Binding this site means answering two kinds of charge at once. The target, a DUF4259 domain-containing protein, shows acidic side chains from Asp61 to Asp67 and again around Asp146, Asp147 and Glu150. Arginines such as Arg101 and Arg132 sit among them, with small greasy patches at Pro65 and Cys64. A binder needs positive charge, but in the right places.

Target sequence: MPETPPARPASRPDLRDGGAADSPTDTVGAMGAEGTTPGPEALLHSGLTTLGEVACRYQADEICPEDLPVIAAEALAAGLDSPTLCELAGWPRHADARDIRDAFEQALAESGIELPDPSLARRHALRRLAARLIDGETAPADLVTDDWWETEVETAAERSFVALIPQCECCIEYTLGLDQQTWTAQLRIAALALTSSPPIGPGC

The binder is a nanobody, a single antibody domain that makes most of its contacts through three loops, CDR1 to CDR3. Residues in both proteins are numbered sequentially along the chains shown.

Starting nanobody: EVQLVESGGGLVQAGGSLGLSCSASGLSLSGRIMGWYRQAPGKQREFVARINWRESTNYADTVKGRFTISRDNAKNTVYLQMNSLKPEDTAVYYCSSKRLGGPAYWGQGTLVTVSS

Every structure and every outcome here is computed from modeled complexes; nothing has been measured.

At the start, binder Arg54 pairs with target Asp61, Arg99 with Glu66 and Asp67, and Lys98 with Asp146, while Trp53 packs against Pro65. Each mutant below is built on the incumbent, the best design so far.

What does p.Lys98Glu/p.Tyr105Gly do in CDR3? Lys98 forms a salt bridge with target Asp146 and hydrogen bonds to Thr145 and the backbone of Asp142. Tyr105 only grazes Ser11.

Prediction: the mutant is strongly disfavored by the calculation, and the starting design stays the incumbent. The model finds no reliable placement for it. A likely reason is that Glu98 brings negative charge to an acidic patch, though the two changes are not separated.

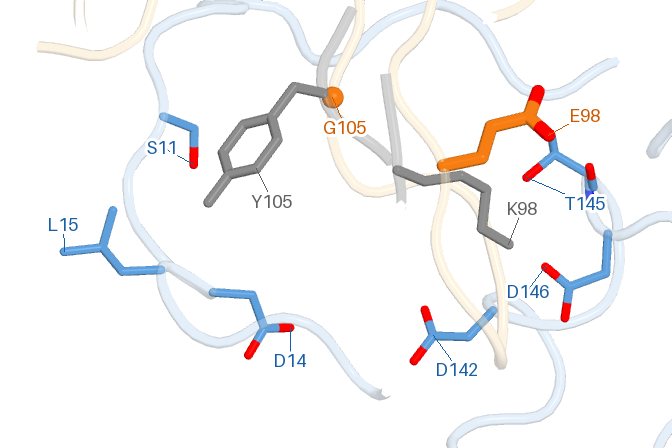
Close-up of p.Lys98Glu/p.Tyr105Gly laid onto the earlier design's pose, near target Asp142, Thr145 and Asp146; old side chains are gray, new ones orange and target residues blue. Only one of the repeated predictions is pictured each time, with dashes for its possible hydrogen bonds; only those that persist from model to model count as bonds in the text.

Can CDR1 take a larger, greasy side chain, p.Ser30Leu? Ser30 lies lightly against target Pro65, Ala95 and Ala97.

Prediction: the change is expected to weaken binding, so the incumbent stays. Again no dependable pose emerges. Leucine's extra bulk may be hard to fit here, but without a pose that remains a guess.

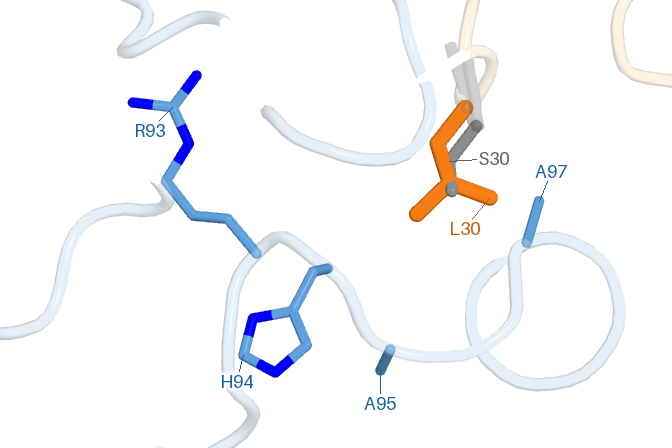
Close-up of p.Ser30Leu near target Arg93, His94, Ala95 and Ala97.

What if two loops change together, p.Gly31Ser/p.Asn58Ser? Gly31, in CDR1, has slight contact with target Cys64 and Pro65. Asn58, in CDR2, hydrogen-bonds to Glu150.

Prediction: the mutant is predicted to bind more tightly and becomes the incumbent, carrying both changes forward. Ser31 now packs on Pro65 and Glu66 and hydrogen-bonds to the backbone of Glu66; Ser58 hydrogen-bonds to Asp147 and Glu150. The pose shifts, and Arg50 gains a salt bridge with Asp147. Small polar side chains plausibly suit these acidic edges, but the gain can't be assigned to either one.

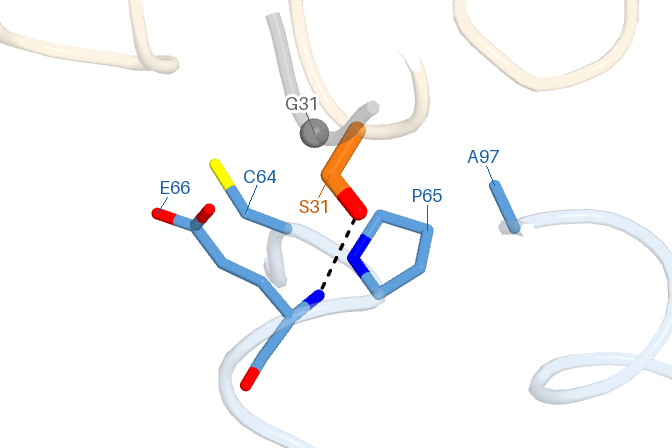
Close-up of p.Gly31Ser near target Cys64, Pro65, Glu66 and Ala97.

How does a long, charged side chain fare in CDR3, p.Gly101Arg? Gly101 lightly touches target Asp142 and Asp146.

Prediction: this change is favored by the calculation, and Arg101 is carried forward in the new incumbent. The contacts don't explain why. Arg101 lies near target Arg132, a like charge, and Lys98 loses its hydrogen bond to Thr145, while Ser58 gains packing on Asp147.

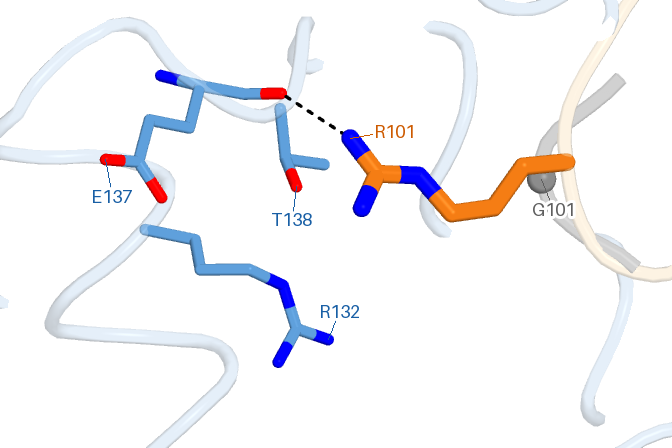
Close-up of p.Gly101Arg, with the old binder laid onto the new pose, near target Arg132, Glu137 and Thr138.

What happens when two arginines become leucines, p.Arg54Leu/p.Arg101Leu? In CDR2, Arg54 pairs with target Asp61 and hydrogen-bonds to the backbone of Tyr58, though it also lies near Arg101 of the target. The binder's own Arg101 sits by target Arg132.

Prediction: the mutant is predicted to destabilize the complex by a large margin, so the incumbent stays. No trustworthy pose is left to inspect. Leucine cannot replace Arg54's charge pairing with Asp61, a likely part of the cost, but the changes are not isolated.

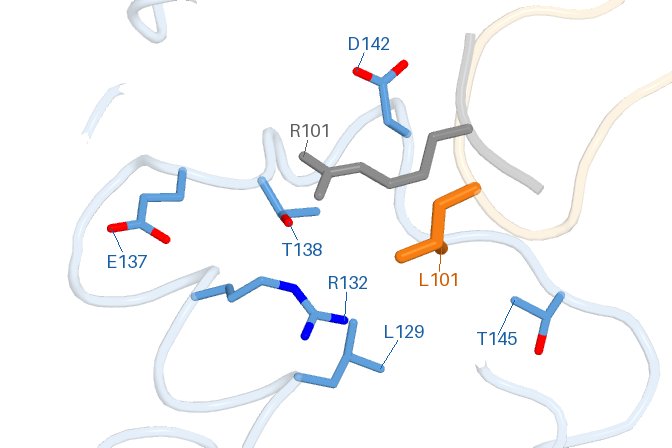
Close-up of p.Arg101Leu near target Arg132, Glu137, Asp142 and Thr145.

Does one more methyl group help in CDR1, alongside a new charge in CDR3, p.Ser31Thr/p.Gly102Arg? Ser31 packs on target Pro65 and Glu66 and hydrogen-bonds to the backbone of Glu66. Gly102 is only close to Asp17.

Prediction: the mutant is expected to bind more weakly, and the incumbent stays. Yet Thr31 keeps its packing, adds Ala97 and hydrogen-bonds to Glu66, while Arg102 forms a salt bridge with Asp26. The contacts, then, do not account for the result.

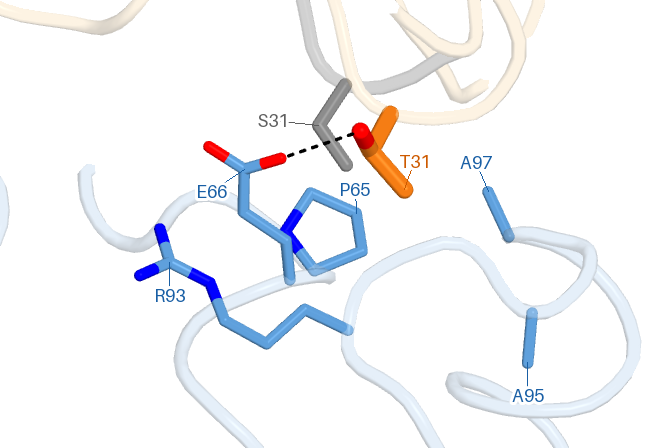
Close-up of p.Ser31Thr near target Pro65, Glu66 and Ala97.

Is there room for an acid in CDR1, with a greasier CDR2, p.Ser28Glu/p.Thr57Ile? Ser28 brushes target His94, and Thr57 brushes Glu150.

Prediction: binding is predicted to diminish sharply, so the incumbent stays. Glu28 does pack on His94, and Ser58 regains a hydrogen bond to Glu150, but Ile57 makes no steady contact. Adding negative charge to a binder that faces many acids may be the problem; the pairing leaves that open.

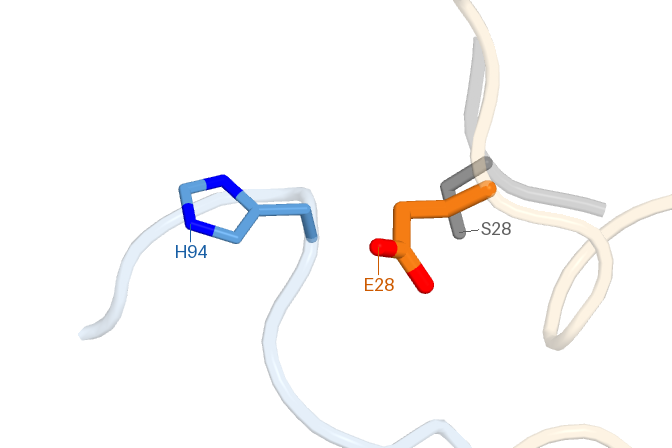
Close-up of p.Ser28Glu near target His94.

What do two conservative changes do, p.Ile33Leu/p.Arg101Lys? Ile33, in CDR1, lightly touches target Thr145 and Asp146. Arg101, in CDR3, sits by Arg132.

Prediction: binding is expected to stay about the same, and the incumbent is kept. Leu33 packs on Thr145 and Tyr37 gains Cys168, but Arg50 loses packing on Thr145 and Trp53 on Ile63. Since both changes preserve the type of side chain, a small net effect is plausible.

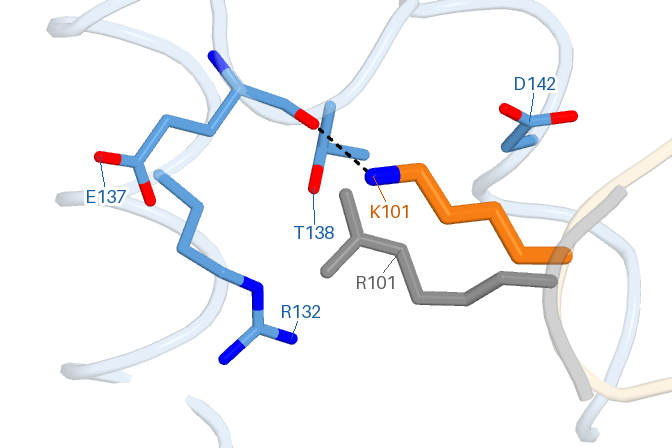
Close-up of p.Arg101Lys near target Arg132, Glu137, Thr138 and Asp142.

Can CDR2 do without its two arginines, p.Arg50Gly/p.Arg54Tyr? Arg50 forms a salt bridge with target Asp147, hydrogen-bonds to the backbone of Val144 and Gln167, and packs on Thr145. Arg54 pairs with Asp61 and hydrogen-bonds to the backbone of Tyr58.

Prediction: the mutant is strongly disfavored by the calculation, and the incumbent stays. The model cannot place it reliably. Losing two positive charges opposite Asp61 and Asp147 is a reasonable explanation, with the blame unassigned between them.

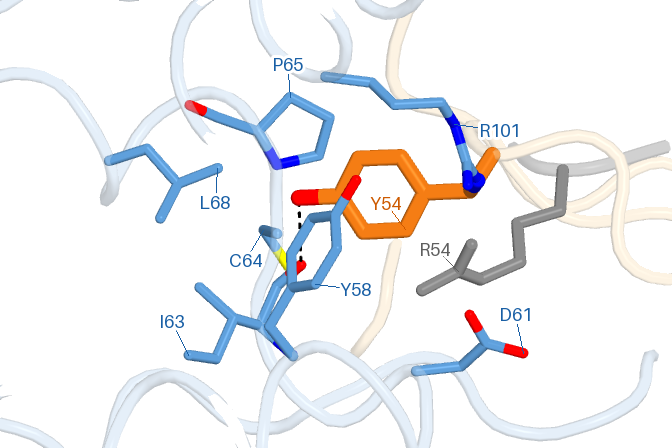
Close-up of p.Arg54Tyr near target Tyr58, Asp61, Pro65 and Arg101.

Would more greasy surface in CDR1 help, p.Ser28Ile/p.Ile33Phe? Ser28 brushes target His94; Ile33 lightly touches Thr145 and Asp146.

Prediction: the calculation sees no real difference, so the incumbent stays. Ile28 packs on His94 and Phe33 on Thr145 and Asp146, but Arg50 loses packing on Thr145 and Ser58 on Asp147. Gains and losses may roughly cancel.

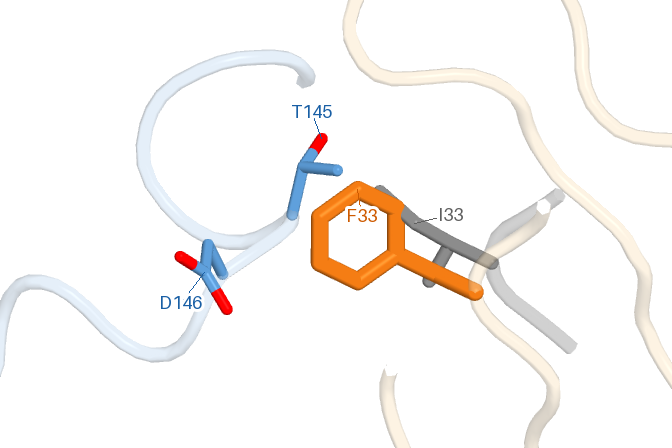
Close-up of p.Ile33Phe near target Thr145 and Asp146.

What does p.Arg101Lys/p.Tyr105Gly do in CDR3? Arg101 is near target Arg132, and Tyr105 has no steady contact in this incumbent.

Prediction: binding is predicted to hold about level, and the incumbent stays. Neither new residue touches the target steadily, although Ser30 gains packing on Ala97 and Leu100 on Ile63. With so little contact at either position beforehand, a small effect is unsurprising.

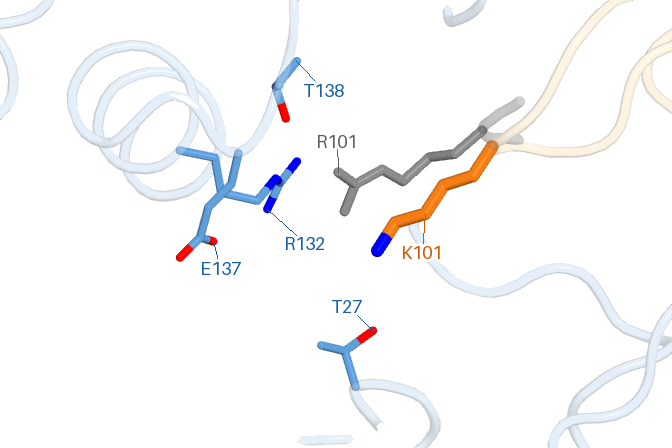
Close-up of p.Arg101Lys near target Thr27, Arg132, Glu137 and Thr138.

How does CDR1 respond to a rigid residue, p.Ser28Pro? Ser28 only brushes target His94.

Prediction: the change is expected to make little difference, and the incumbent stays. Pro28 packs on His94 as the pose shifts, so one modest contact probably adds little.

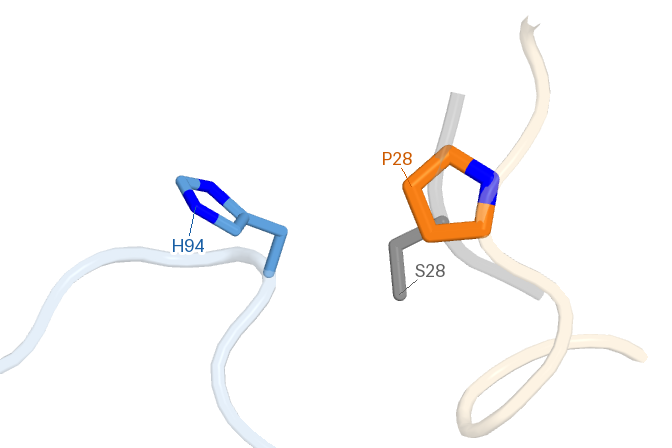
Close-up of p.Ser28Pro near target His94.

What follows from p.Leu29Phe/p.Leu100Pro? Leu29, in CDR1, has no steady contact with the target. Leu100, in CDR3, packs on Glu62.

Prediction: the mutant is predicted to strengthen binding by a large margin, and both changes enter the new incumbent. Phe29 still makes no steady contact, while Pro100 packs on Glu62 and Cys64. After the pose shifts, Arg32 forms a salt bridge with Glu66, and Ser28 packs on and hydrogen-bonds to that same acid. This new charge pairing may contribute, but neither change can be credited alone.

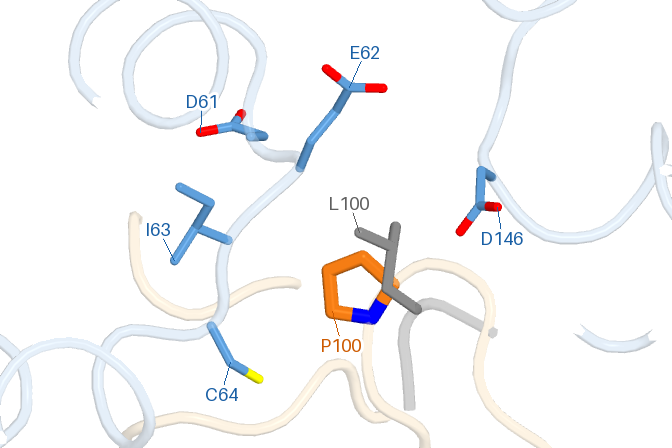
Close-up of p.Leu100Pro near target Asp61, Glu62, Ile63 and Cys64.

Can the incumbent spare a CDR1 arginine, p.Arg32Gly/p.Tyr105Gln? Arg32 forms a salt bridge with target Glu66; Tyr105 has no steady contact.

Prediction: the mutant is predicted to bind far more weakly, so the incumbent stays. Neither new residue contacts the target steadily. Ser30 and Ser31 lose their hydrogen bonds to the backbone of Ala97 and Glu66, even as Arg50 gains some to the backbone of Asp146 and Gln167. Loss of Arg32's charge is a likely factor.

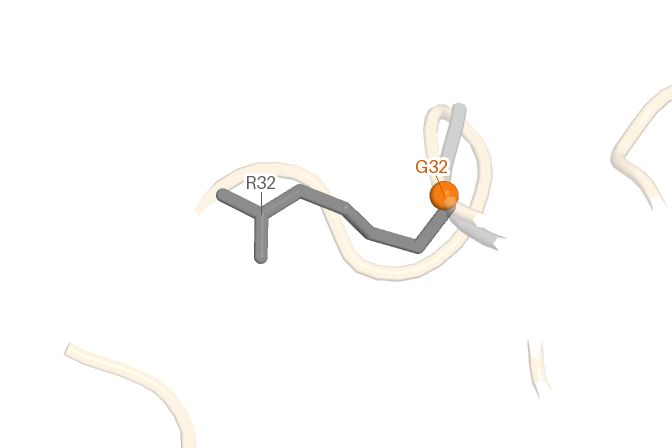
Close-up of p.Arg32Gly, with the old binder laid onto the new pose and no target residue close enough to be drawn.

Do two aromatic rings suit CDR3, p.Arg101Phe/p.Pro103Phe? Arg101 packs on target Arg132 despite the like charge, and Pro103 has no steady contact.

Prediction: binding is expected to be essentially unchanged, and the incumbent stays. Phe101 packs on Glu62 and Trp148, and its backbone hydrogen-bonds to Asp146; Phe103 merely grazes Asp14. The new packing may simply offset what Arg101 provided.

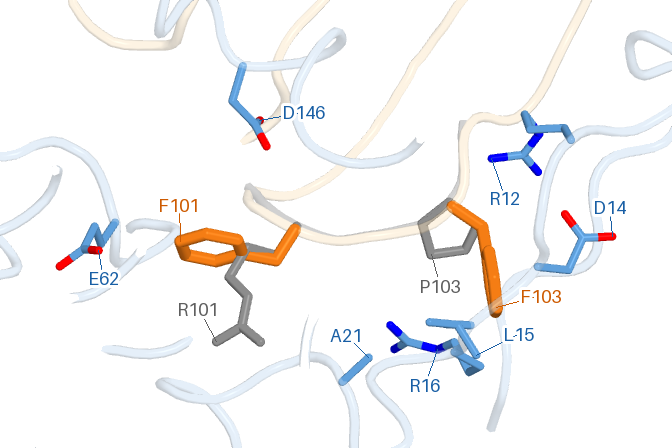
Close-up of p.Arg101Phe/p.Pro103Phe near target Asp14, Glu62 and Asp146.

What if CDR1 gets its glycine back while CDR3 gains a charge, p.Ser31Gly/p.Pro100Arg? Ser31 packs on target Pro65 and Glu66 and hydrogen-bonds to the backbone of Glu66. Pro100 packs on Glu62 and Cys64.

Prediction: the mutant is strongly disfavored by the calculation, and the incumbent stays. Arg100 does form a salt bridge with Asp146, but it lies near Arg122 and Arg132, and Arg32 loses its salt bridge with Glu66. Like-charge crowding and that lost pairing may outweigh the new one.

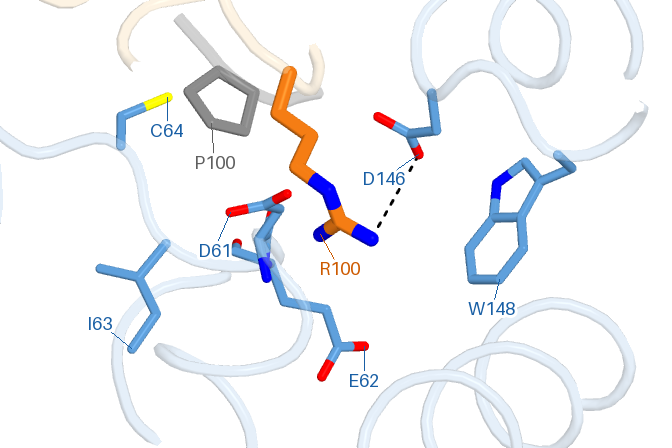
Close-up of p.Pro100Arg near target Asp61, Glu62, Cys64 and Asp146.

The overall best is therefore the mutant that brought in Phe29 and Pro100, which also carries Ser31, Ser58 and Arg101. It is predicted to bind far more tightly than the start.

Final nanobody: EVQLVESGGGLVQAGGSLGLSCSASGLSFSSRIMGWYRQAPGKQREFVARINWRESTSYADTVKGRFTISRDNAKNTVYLQMNSLKPEDTAVYYCSSKRPRGPAYWGQGTLVTVSS

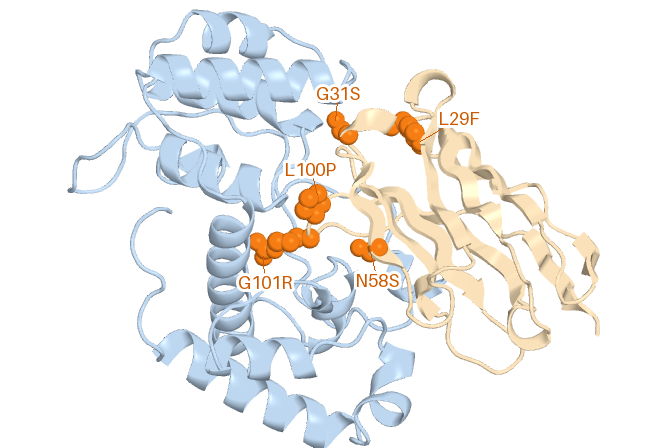
The whole final complex, with the target in pale blue, the binder in pale orange and the side chains that differ from the start as orange spheres.

What does this target want from a binder? The predictions favor positive charge placed opposite particular acids: binder Arg54 at target Asp61, Arg50 at Asp147, Lys98 at Asp146 and Arg32 at Glu66. Every mutant that removes one of these fares far worse, though always with a second change present. Arg99, facing Glu66 and Asp67, and Trp53, packing around Pro65, look important too, but were never varied.

Around Glu66 and Ala97, small polar side chains seem to fit: serine at 30 and 31, with leucine at 30 disfavored. Position 28 tolerates serine, isoleucine or proline, while glutamate there belongs to a much weaker mutant. At 100, proline appears in the best design and arginine in a poor one, each alongside another change. Position 101 is forgiving: arginine, lysine and phenylalanine come out about level, with only leucine in a failing pair.

What to avoid is acid facing acid, the loss of a paired arginine, and the assumption that any new salt bridge helps: Arg100 and Arg102 each gain one in mutants predicted to bind more weakly.